User: The target is a carrier domain-containing protein from Actinomycetes.

Target sequence: MMSAQSPEAIIQAHWCDVLGVEEALPEDGFFELGGHSLLAIELLERIESELGIEIPADVLFVEGTLSAVLNAAGKAMAQ

Starting antibody Fv: VH: EVQLVESGGGLVQPGKSLKLSCEASGFTFSTFGMHWVRQAPGRGLESVAYISGSSSNIKYADAVKGRFTVSRDNAKNLLFLQMNILKSEDTAMYYCARFQLNNDYWGQGTMVTVSS VL: DIQMTQSPSSLPASLGDRVTINCQASQDIGNALNWYQQKPGKAPKLLIYYASFLQDGVPSRFSGSGSGRDSSFTISSLESEDIGSYYCQQHKSSLFTFGPGTKLEIK

Computed backbone of the complex, before any changes:
Amino acid sequence: MMSAQSPEAIIQAHWCDVLGVEEALPEDGFFELGGHSLLAIELLERIESELGIEIPADVLFVEGTLSAVLNAAGKAMAQ
Amino acid sequence: EVQLVESGGGLVQPGKSLKLSCEASGFTFSTFGMHWVRQAPGRGLESVAYISGSSSNIKYADAVKGRFTVSRDNAKNLLFLQMNILKSEDTAMYYCARFQLNNDYWGQGTMVTVSS
Amino acid sequence: DIQMTQSPSSLPASLGDRVTINCQASQDIGNALNWYQQKPGKAPKLLIYYASFLQDGVPSRFSGSGSGRDSSFTISSLESEDIGSYYCQQHKSSLFTFGPGTKLEIK
Repeated sequence: MMSAQSPEAIIQAHWCDVLGVEEALPEDGFFELGGHSLLAIELLERIESELGIEIPADVLFVEGTLSAVLNAAGKAMAQ
Repeated sequence: EVQLVESGGGLVQPGKSLKLSCEASGFTFSTFGMHWVRQAPGRGLESVAYISGSSSNIKYADAVKGRFTVSRDNAKNLLFLQMNILKSEDTAMYYCARFQLNNDYWGQGTMVTVSS
Repeated sequence: DIQMTQSPSSLPASLGDRVTINCQASQDIGNALNWYQQKPGKAPKLLIYYASFLQDGVPSRFSGSGSGRDSSFTISSLESEDIGSYYCQQHKSSLFTFGPGTKLEIK
């Protein structure tokens, strides 16, 4: 079970749950793993609800990788 | 340190308007969604409104939809709650809050009393 | 809005009792549920997050469990400092909702 203590672990858990996959690697692509726009919106809403930060939609729709999401979240929280 | 300070509460007659403010400091205000939560005297907690960092996602409790407007000024680190058509049931302590996992920050609250 | 209910609304108990408070959500919230304690005149204090994780500085006699629609909160042995009101709160949606509260009193 992923720890609820770190923001990265929270994001990874929601990524896996939304996509229905068992693990999350930084280079994984959201849409290549079967994601679509409704699931992308759900993932971003979950992150916002849990972490209190807004991830710009183009992080997923343009870049699309887990590492891009993690980097965007890290920048928002470090600010 | 994170600080949230509400202001603008007071005594107001039913049907009138009041605008609450919350000044934020100690964090990058524009990146965090903000919440208004109220508590009527002797009653439980009730979420009122949510606004995302960019203001692109705004949500209201059913009880205040159409009467209250949440907004923010990220350049000034200010969160607002415009309360129109106030009713006696809106009487409560109003808190601004930032929630992040287990890191909850609450202001001291500002009291709104709606009475003839 | 995701509606939350709690039972009981009032809970008289004796020191040393095991007390349990239940919470139900109107829809599946997974484990996106917190428990708060509130003393009169004070801001709420987070005790349990993600249904079962204990907040730092909170005594181990407090615990939580559950997922989906049903969650519970337990104090294994009631102490006098535990008197107050307890609220569950869902965080599945960015508009959080709270349960109506449970007032815990010494009988």

Expert: Every structure and binding outcome here is a computed prediction, not a measurement.

User: Is H:p.Gly53Ser/H:p.Leu101Asp a stronger binder than the starting design? H: and L: mark the heavy and light chains, each numbered sequentially; target residues have no prefix.

Expert: No, it is predicted to be far weaker. Originally, H:Gly53 grazes Glu54, while H:Leu101 nestles against Ile10 and Leu51 and shares a backbone hydrogen bond with Glu50. The mutant cannot be placed reliably. Burying a charge in that hydrophobic patch is a plausible cause, though both substitutions arrive together.

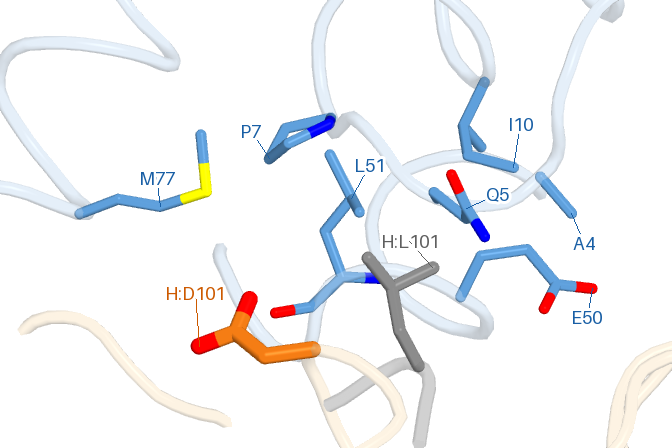
H:p.Leu101Asp overlaid on the earlier pose near Ile10 and Leu51, with the old side chain gray, the new orange and target residues blue. Only one of the repeated predictions is pictured each time, with dashes for its possible hydrogen bonds; the text goes by what most predictions agree on, which may be fewer bonds.

User: Briefly: L:p.Phe53Tyr/L:p.Lys92Phe and binding?

Expert: Predicted binding improves, and both carry forward. L:Tyr53 keeps the contact with Ala4 and adds packing and a hydrogen bond with Gln5. L:Lys92 holds a positive charge near Arg46, whereas phenylalanine rests against that arginine. Either change may outweigh the lost hydrogen bond between L:Tyr50 and Glu50.

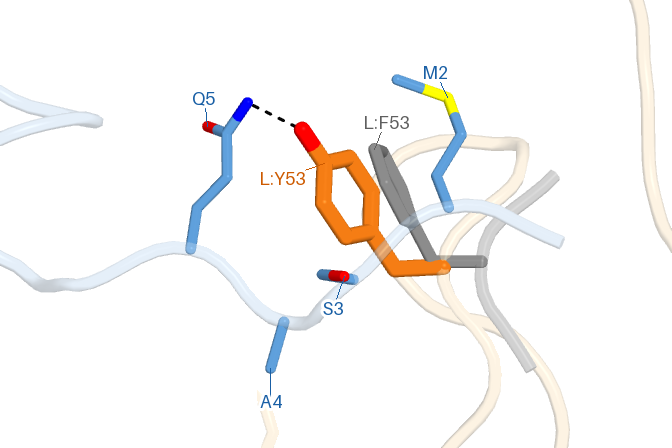
L:p.Phe53Tyr beside Ala4 and Gln5.

User: Does L:p.Ala32Ser reduce affinity for the target?

Expert: No, it greatly raises predicted affinity and is kept. Alanine has no stable contact, while serine hydrogen-bonds to Glu50. A small hydroxyl partner probably suits that carboxylate. Elsewhere, H:Leu101 gains contact with Pro7, although H:Lys59 loses its salt bridge to Glu45.

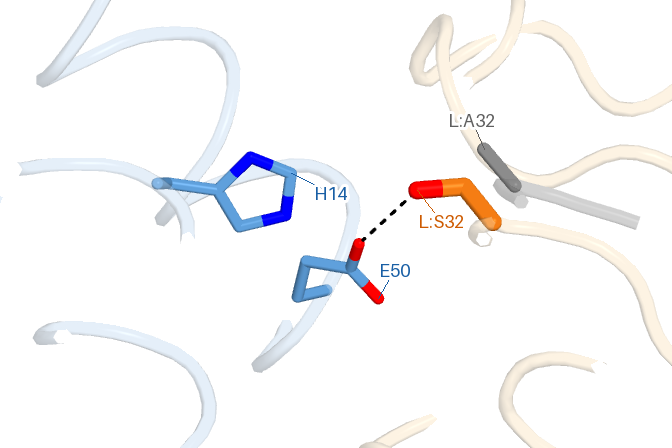
L:p.Ala32Ser with His14 and Glu50.

User: What does H:p.Gly53Ile/L:p.Phe92Leu do to affinity?

Expert: It reduces modelled affinity, so neither is kept. H:Ile53 presses against the target's Ile53 and Glu54, but H:Phe32 loses Ile53 and H:Ser52 loses its hydrogen bond to Glu54. L:Leu92 still meets Arg46, without the backbone bond to Ser49. Crowding in the heavy loop or removal of the aromatic ring could be responsible.

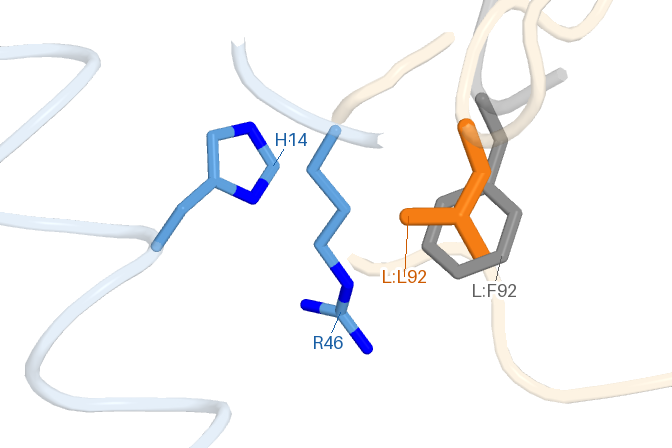
L:p.Phe92Leu near His14 and Arg46.

User: Tell me whether L:p.His91Ser/L:p.Ser94Thr/L:p.Phe96His improves affinity.

Expert: Yes, computed affinity improves, making this the best design so far. L:Ser91 retains histidine's hydrogen bond to Glu50 and adds a backbone bond to Ser49. L:Thr94 keeps its Ser49 contacts and also reaches Glu48. Where L:Phe96 only brushes Ser49, histidine bonds to its backbone and side chain. This richer polar network probably helps, though no single substitution can be credited.

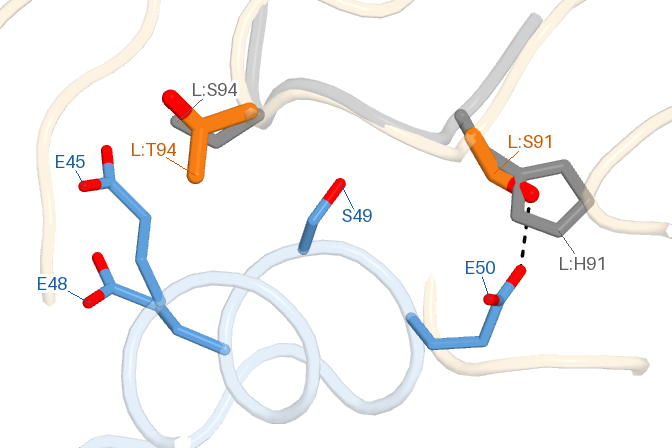
L:p.Ser94Thr/L:p.His91Ser around Glu48, Ser49 and Glu50.

User: Is H:p.Tyr50Asp/L:p.Ser32Thr a stronger binder than the best design so far?

Expert: No, it is predicted to be much weaker and is dropped. H:Tyr50 lies against Glu48 and hydrogen-bonds to it; aspartate does neither and may be repelled. L:Thr32 touches Glu50 but lacks serine's hydrogen bond. The links from H:Asn57 to Glu48 and H:Lys59 to Glu45 also disappear.

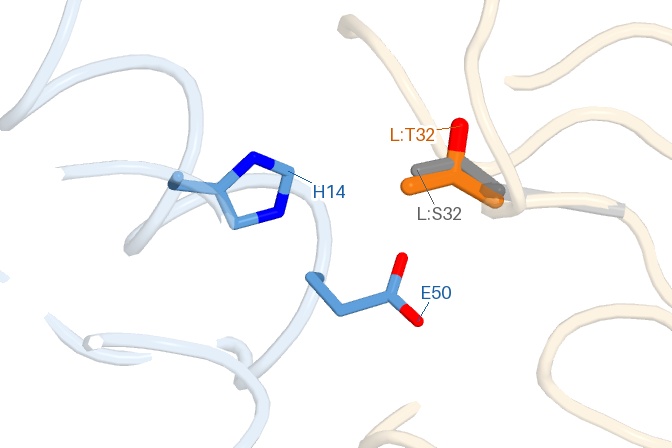
L:p.Ser32Thr with His14 and Glu50.

User: Briefly: H:p.Thr31Asn/L:p.Phe92Tyr and binding?

Expert: Essentially no predicted effect, so neither is adopted. H:Asn31 trades threonine's packing against Ala76 for a bond to its backbone. L:Tyr92 keeps the contact with Arg46 and adds hydrogen bonds, while H:Gln100 loses its bond to Leu51. The exchanges may cancel out.

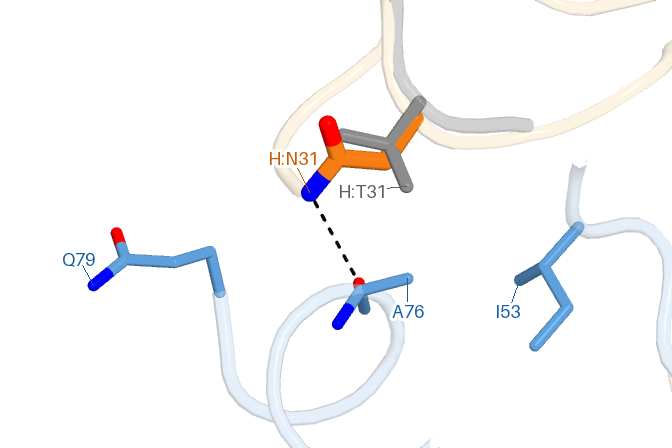
H:p.Thr31Asn near Ala76 and Gln79.

User: Does H:p.Thr31Asn/H:p.Gln100Ala/L:p.Phe92Tyr reduce affinity?

Expert: No, expected affinity stays about level, and the mutant is set aside. H:Asn31 and L:Tyr92 again bond to Ala76 and Arg46, respectively. H:Ala100 gives up glutamine's bond to Leu51 and its packing against Leu51 and Met77, suggesting those contacts are dispensable here.

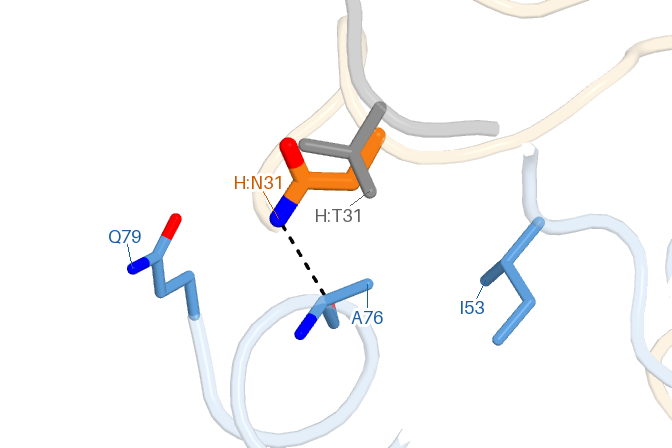
H:p.Thr31Asn with Ile53, Ala76 and Gln79.

User: What does H:p.Asn57His/L:p.Ser93Tyr do to affinity?

Expert: It leaves predicted affinity much the same, and neither is retained. H:His57 bonds to Glu48 as asparagine does and adds packing. L:Tyr93 preserves the backbone bond to Ser49 and reaches Glu42. These gains may be offset as H:Ser52 loses its bond to Glu54 and L:Thr94 leaves Glu48.

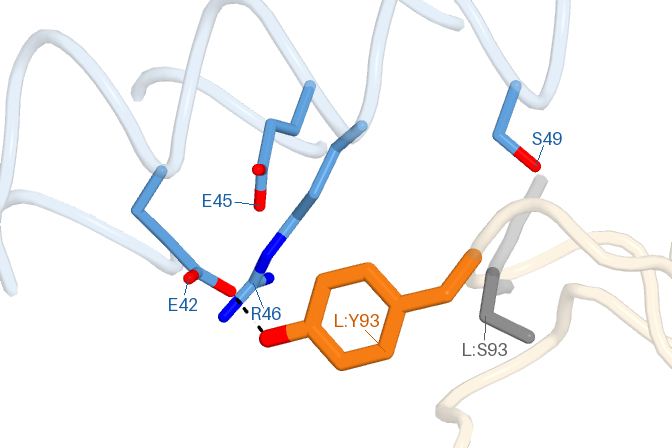
L:p.Ser93Tyr near Glu42 and Ser49.

User: Tell me whether H:p.Ser56Gly/L:p.Phe92Arg/L:p.Ser93Asp improves affinity.

Expert: No, modelled affinity is steady, so the best design so far stands. H:Gly56 loses serine's bond to Glu54. L:Arg92, like phenylalanine, lies against Arg46 despite their matching charges, and L:Asp93 keeps the backbone bond to Ser49. The aspartate might temper that repulsion, but the contacts do not establish this.

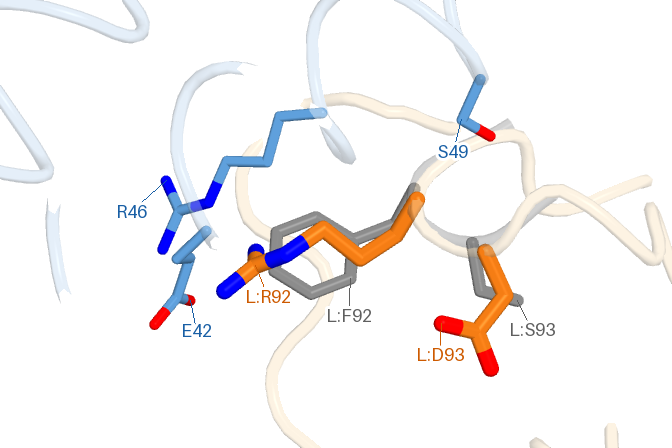
L:p.Phe92Arg/L:p.Ser93Asp beside Glu42, Arg46 and Ser49.

User: Is H:p.Tyr50Val/L:p.Tyr53Ser/L:p.Ser91Thr a stronger binder than the best design so far?

Expert: No, it is computed to be far weaker and is discarded. All three positions disengage: H:50 from Glu48, L:53 from Ala4 and Gln5, and L:91 from Ser49 and Glu50. The antibody also shifts on the target, so the blame is hard to divide.

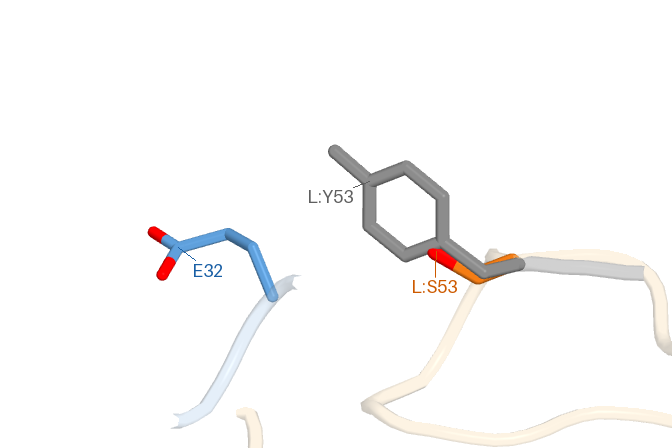
L:p.Tyr53Ser with target Glu32, the earlier binder overlaid on the new pose.

User: Briefly: H:p.Ser56Pro/L:p.Tyr49Glu and binding?

Expert: Predicted binding is impaired, and neither stays. H:Pro56 touches Glu54 but cannot donate serine's hydrogen bond, and H:Ser52 loses Glu54 too. Framework residue L:Tyr49 rests against Gln5, whereas glutamate finds no lasting partner. A new bond from H:Asn102 to the Gln5 backbone apparently fails to compensate.

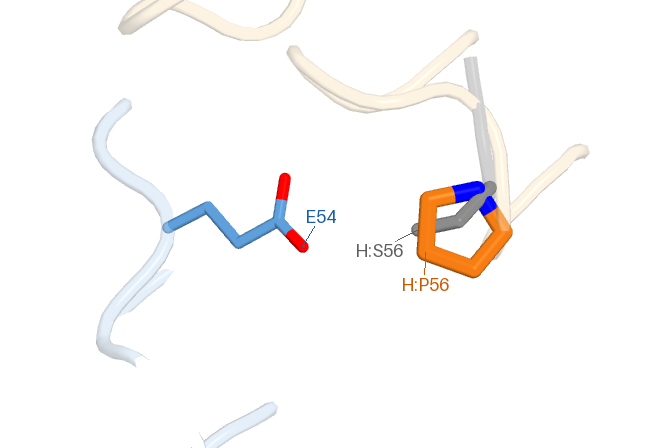
H:p.Ser56Pro beside Glu54.

User: Does H:p.Ser56Asn/L:p.Tyr53Leu reduce affinity?

Expert: No, expected affinity is about unchanged, and the pair is not adopted. H:Asn56 only skims Glu54, losing serine's bond. L:Leu53 brushes Ser3 and Ala4 in place of tyrosine's packing against Ala4 and Gln5. The lost contacts seem to matter little here.

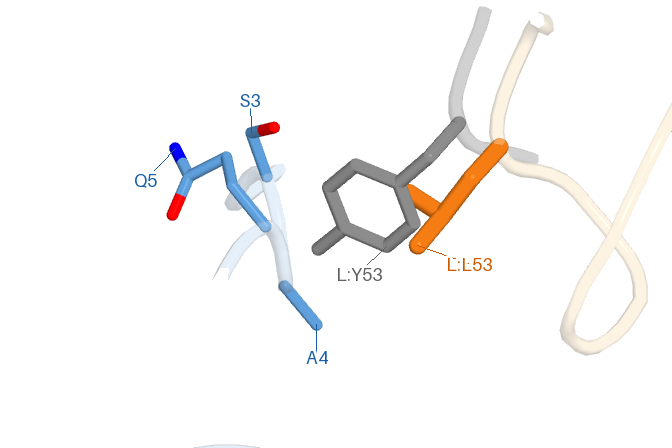
L:p.Tyr53Leu near Ser3, Ala4 and Gln5.

User: What does H:p.Gly53Ser alone do to affinity?

Expert: It leaves predicted affinity about level and is not kept. Serine preserves glycine's backbone bond to Glu54 and adds a side-chain bond, while H:Thr31 loses Ala76. This tolerance points to H:p.Leu101Asp as the problem in the first mutant, although the light chain now differs.

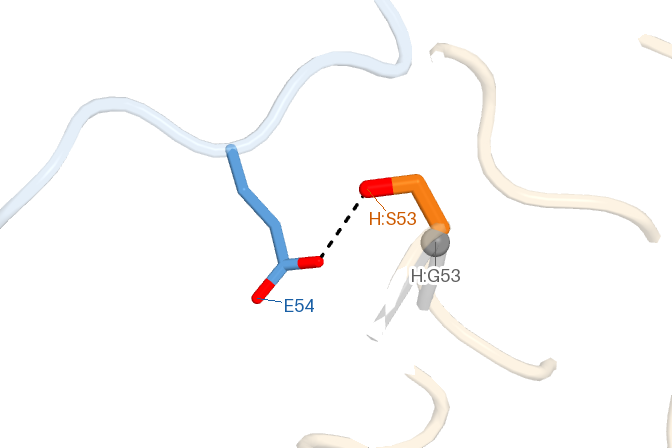
H:p.Gly53Ser beside Glu54.

User: Tell me whether H:p.Ser54Glu/H:p.Leu101Tyr/L:p.Ser91Tyr improves affinity.

Expert: No, computed affinity drops sharply, and none carries forward. H:Glu54 loses serine's hydrogen bonds to target Glu54, which may repel it. H:Tyr101 retains leucine's contacts and adds a bond to the Gln5 backbone. L:Tyr91 swaps the hydrogen bond to Glu50 for packing, while L:Tyr50 loses that residue. Disruption around these target glutamates is a likely explanation.

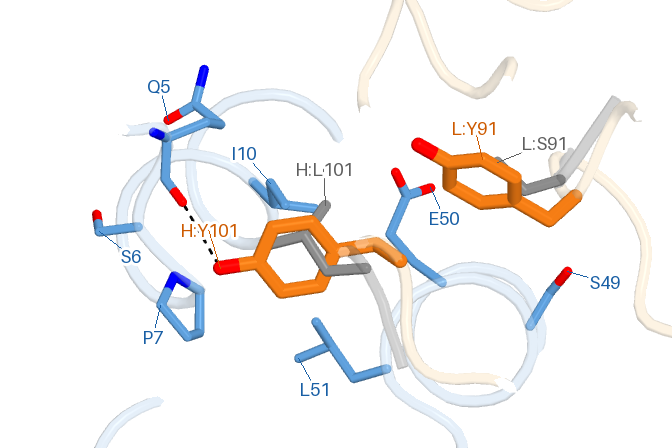
H:p.Leu101Tyr/L:p.Ser91Tyr among Pro7, Ile10, Ser49, Glu50 and Leu51.

User: Which design is best overall?

Expert: The one carrying L:p.Ala32Ser/L:p.Phe53Tyr/L:p.His91Ser/L:p.Lys92Phe/L:p.Ser94Thr/L:p.Phe96His, with the heavy chain unchanged. It is predicted to bind far better than the start, with a confidently modelled interface.

Final sequence: VH: EVQLVESGGGLVQPGKSLKLSCEASGFTFSTFGMHWVRQAPGRGLESVAYISGSSSNIKYADAVKGRFTVSRDNAKNLLFLQMNILKSEDTAMYYCARFQLNNDYWGQGTMVTVSS VL: DIQMTQSPSSLPASLGDRVTINCQASQDIGNSLNWYQQKPGKAPKLLIYYASYLQDGVPSRFSGSGSGRDSSFTISSLESEDIGSYYCQQSFSTLHTFGPGTKLEIK

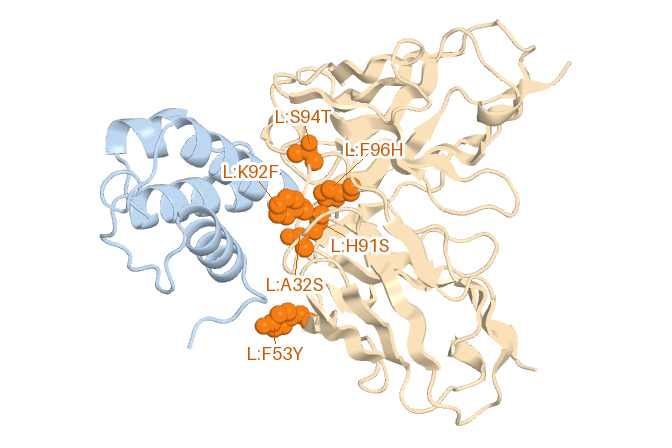
The final complex, with the target pale blue, the binder pale orange and side chains that differ from the start as orange spheres.

User: What does this target want from a binder?

Expert: The predictions favor hydrogen-bonding partners along Glu48, Ser49 and Glu50. Serine at L:32, facing Glu50, has the clearest support. L:Ser91, L:Thr94 and L:His96 help as a group, and H:Tyr50 covers Glu48. The favored interface also places hydrophobic H:Leu101 against Pro7, Ile10 and Leu51, and small polar side chains at H:52 and H:54 around target Glu54. An aromatic ring at L:92 suits Arg46, though arginine is tolerated in one combination. H:31, H:56, H:100, L:53 and L:93 accept some variation, and extra hydrogen bonds do not always pay.

The predictions disfavor mutants that put acids beside the target's glutamates or hydrophobic patch, remove the rings at H:50 or L:49, enlarge L:Ser32 or L:Ser91, or introduce H:Ile53 or H:Pro56. Each of those warnings is inferred from combined substitutions.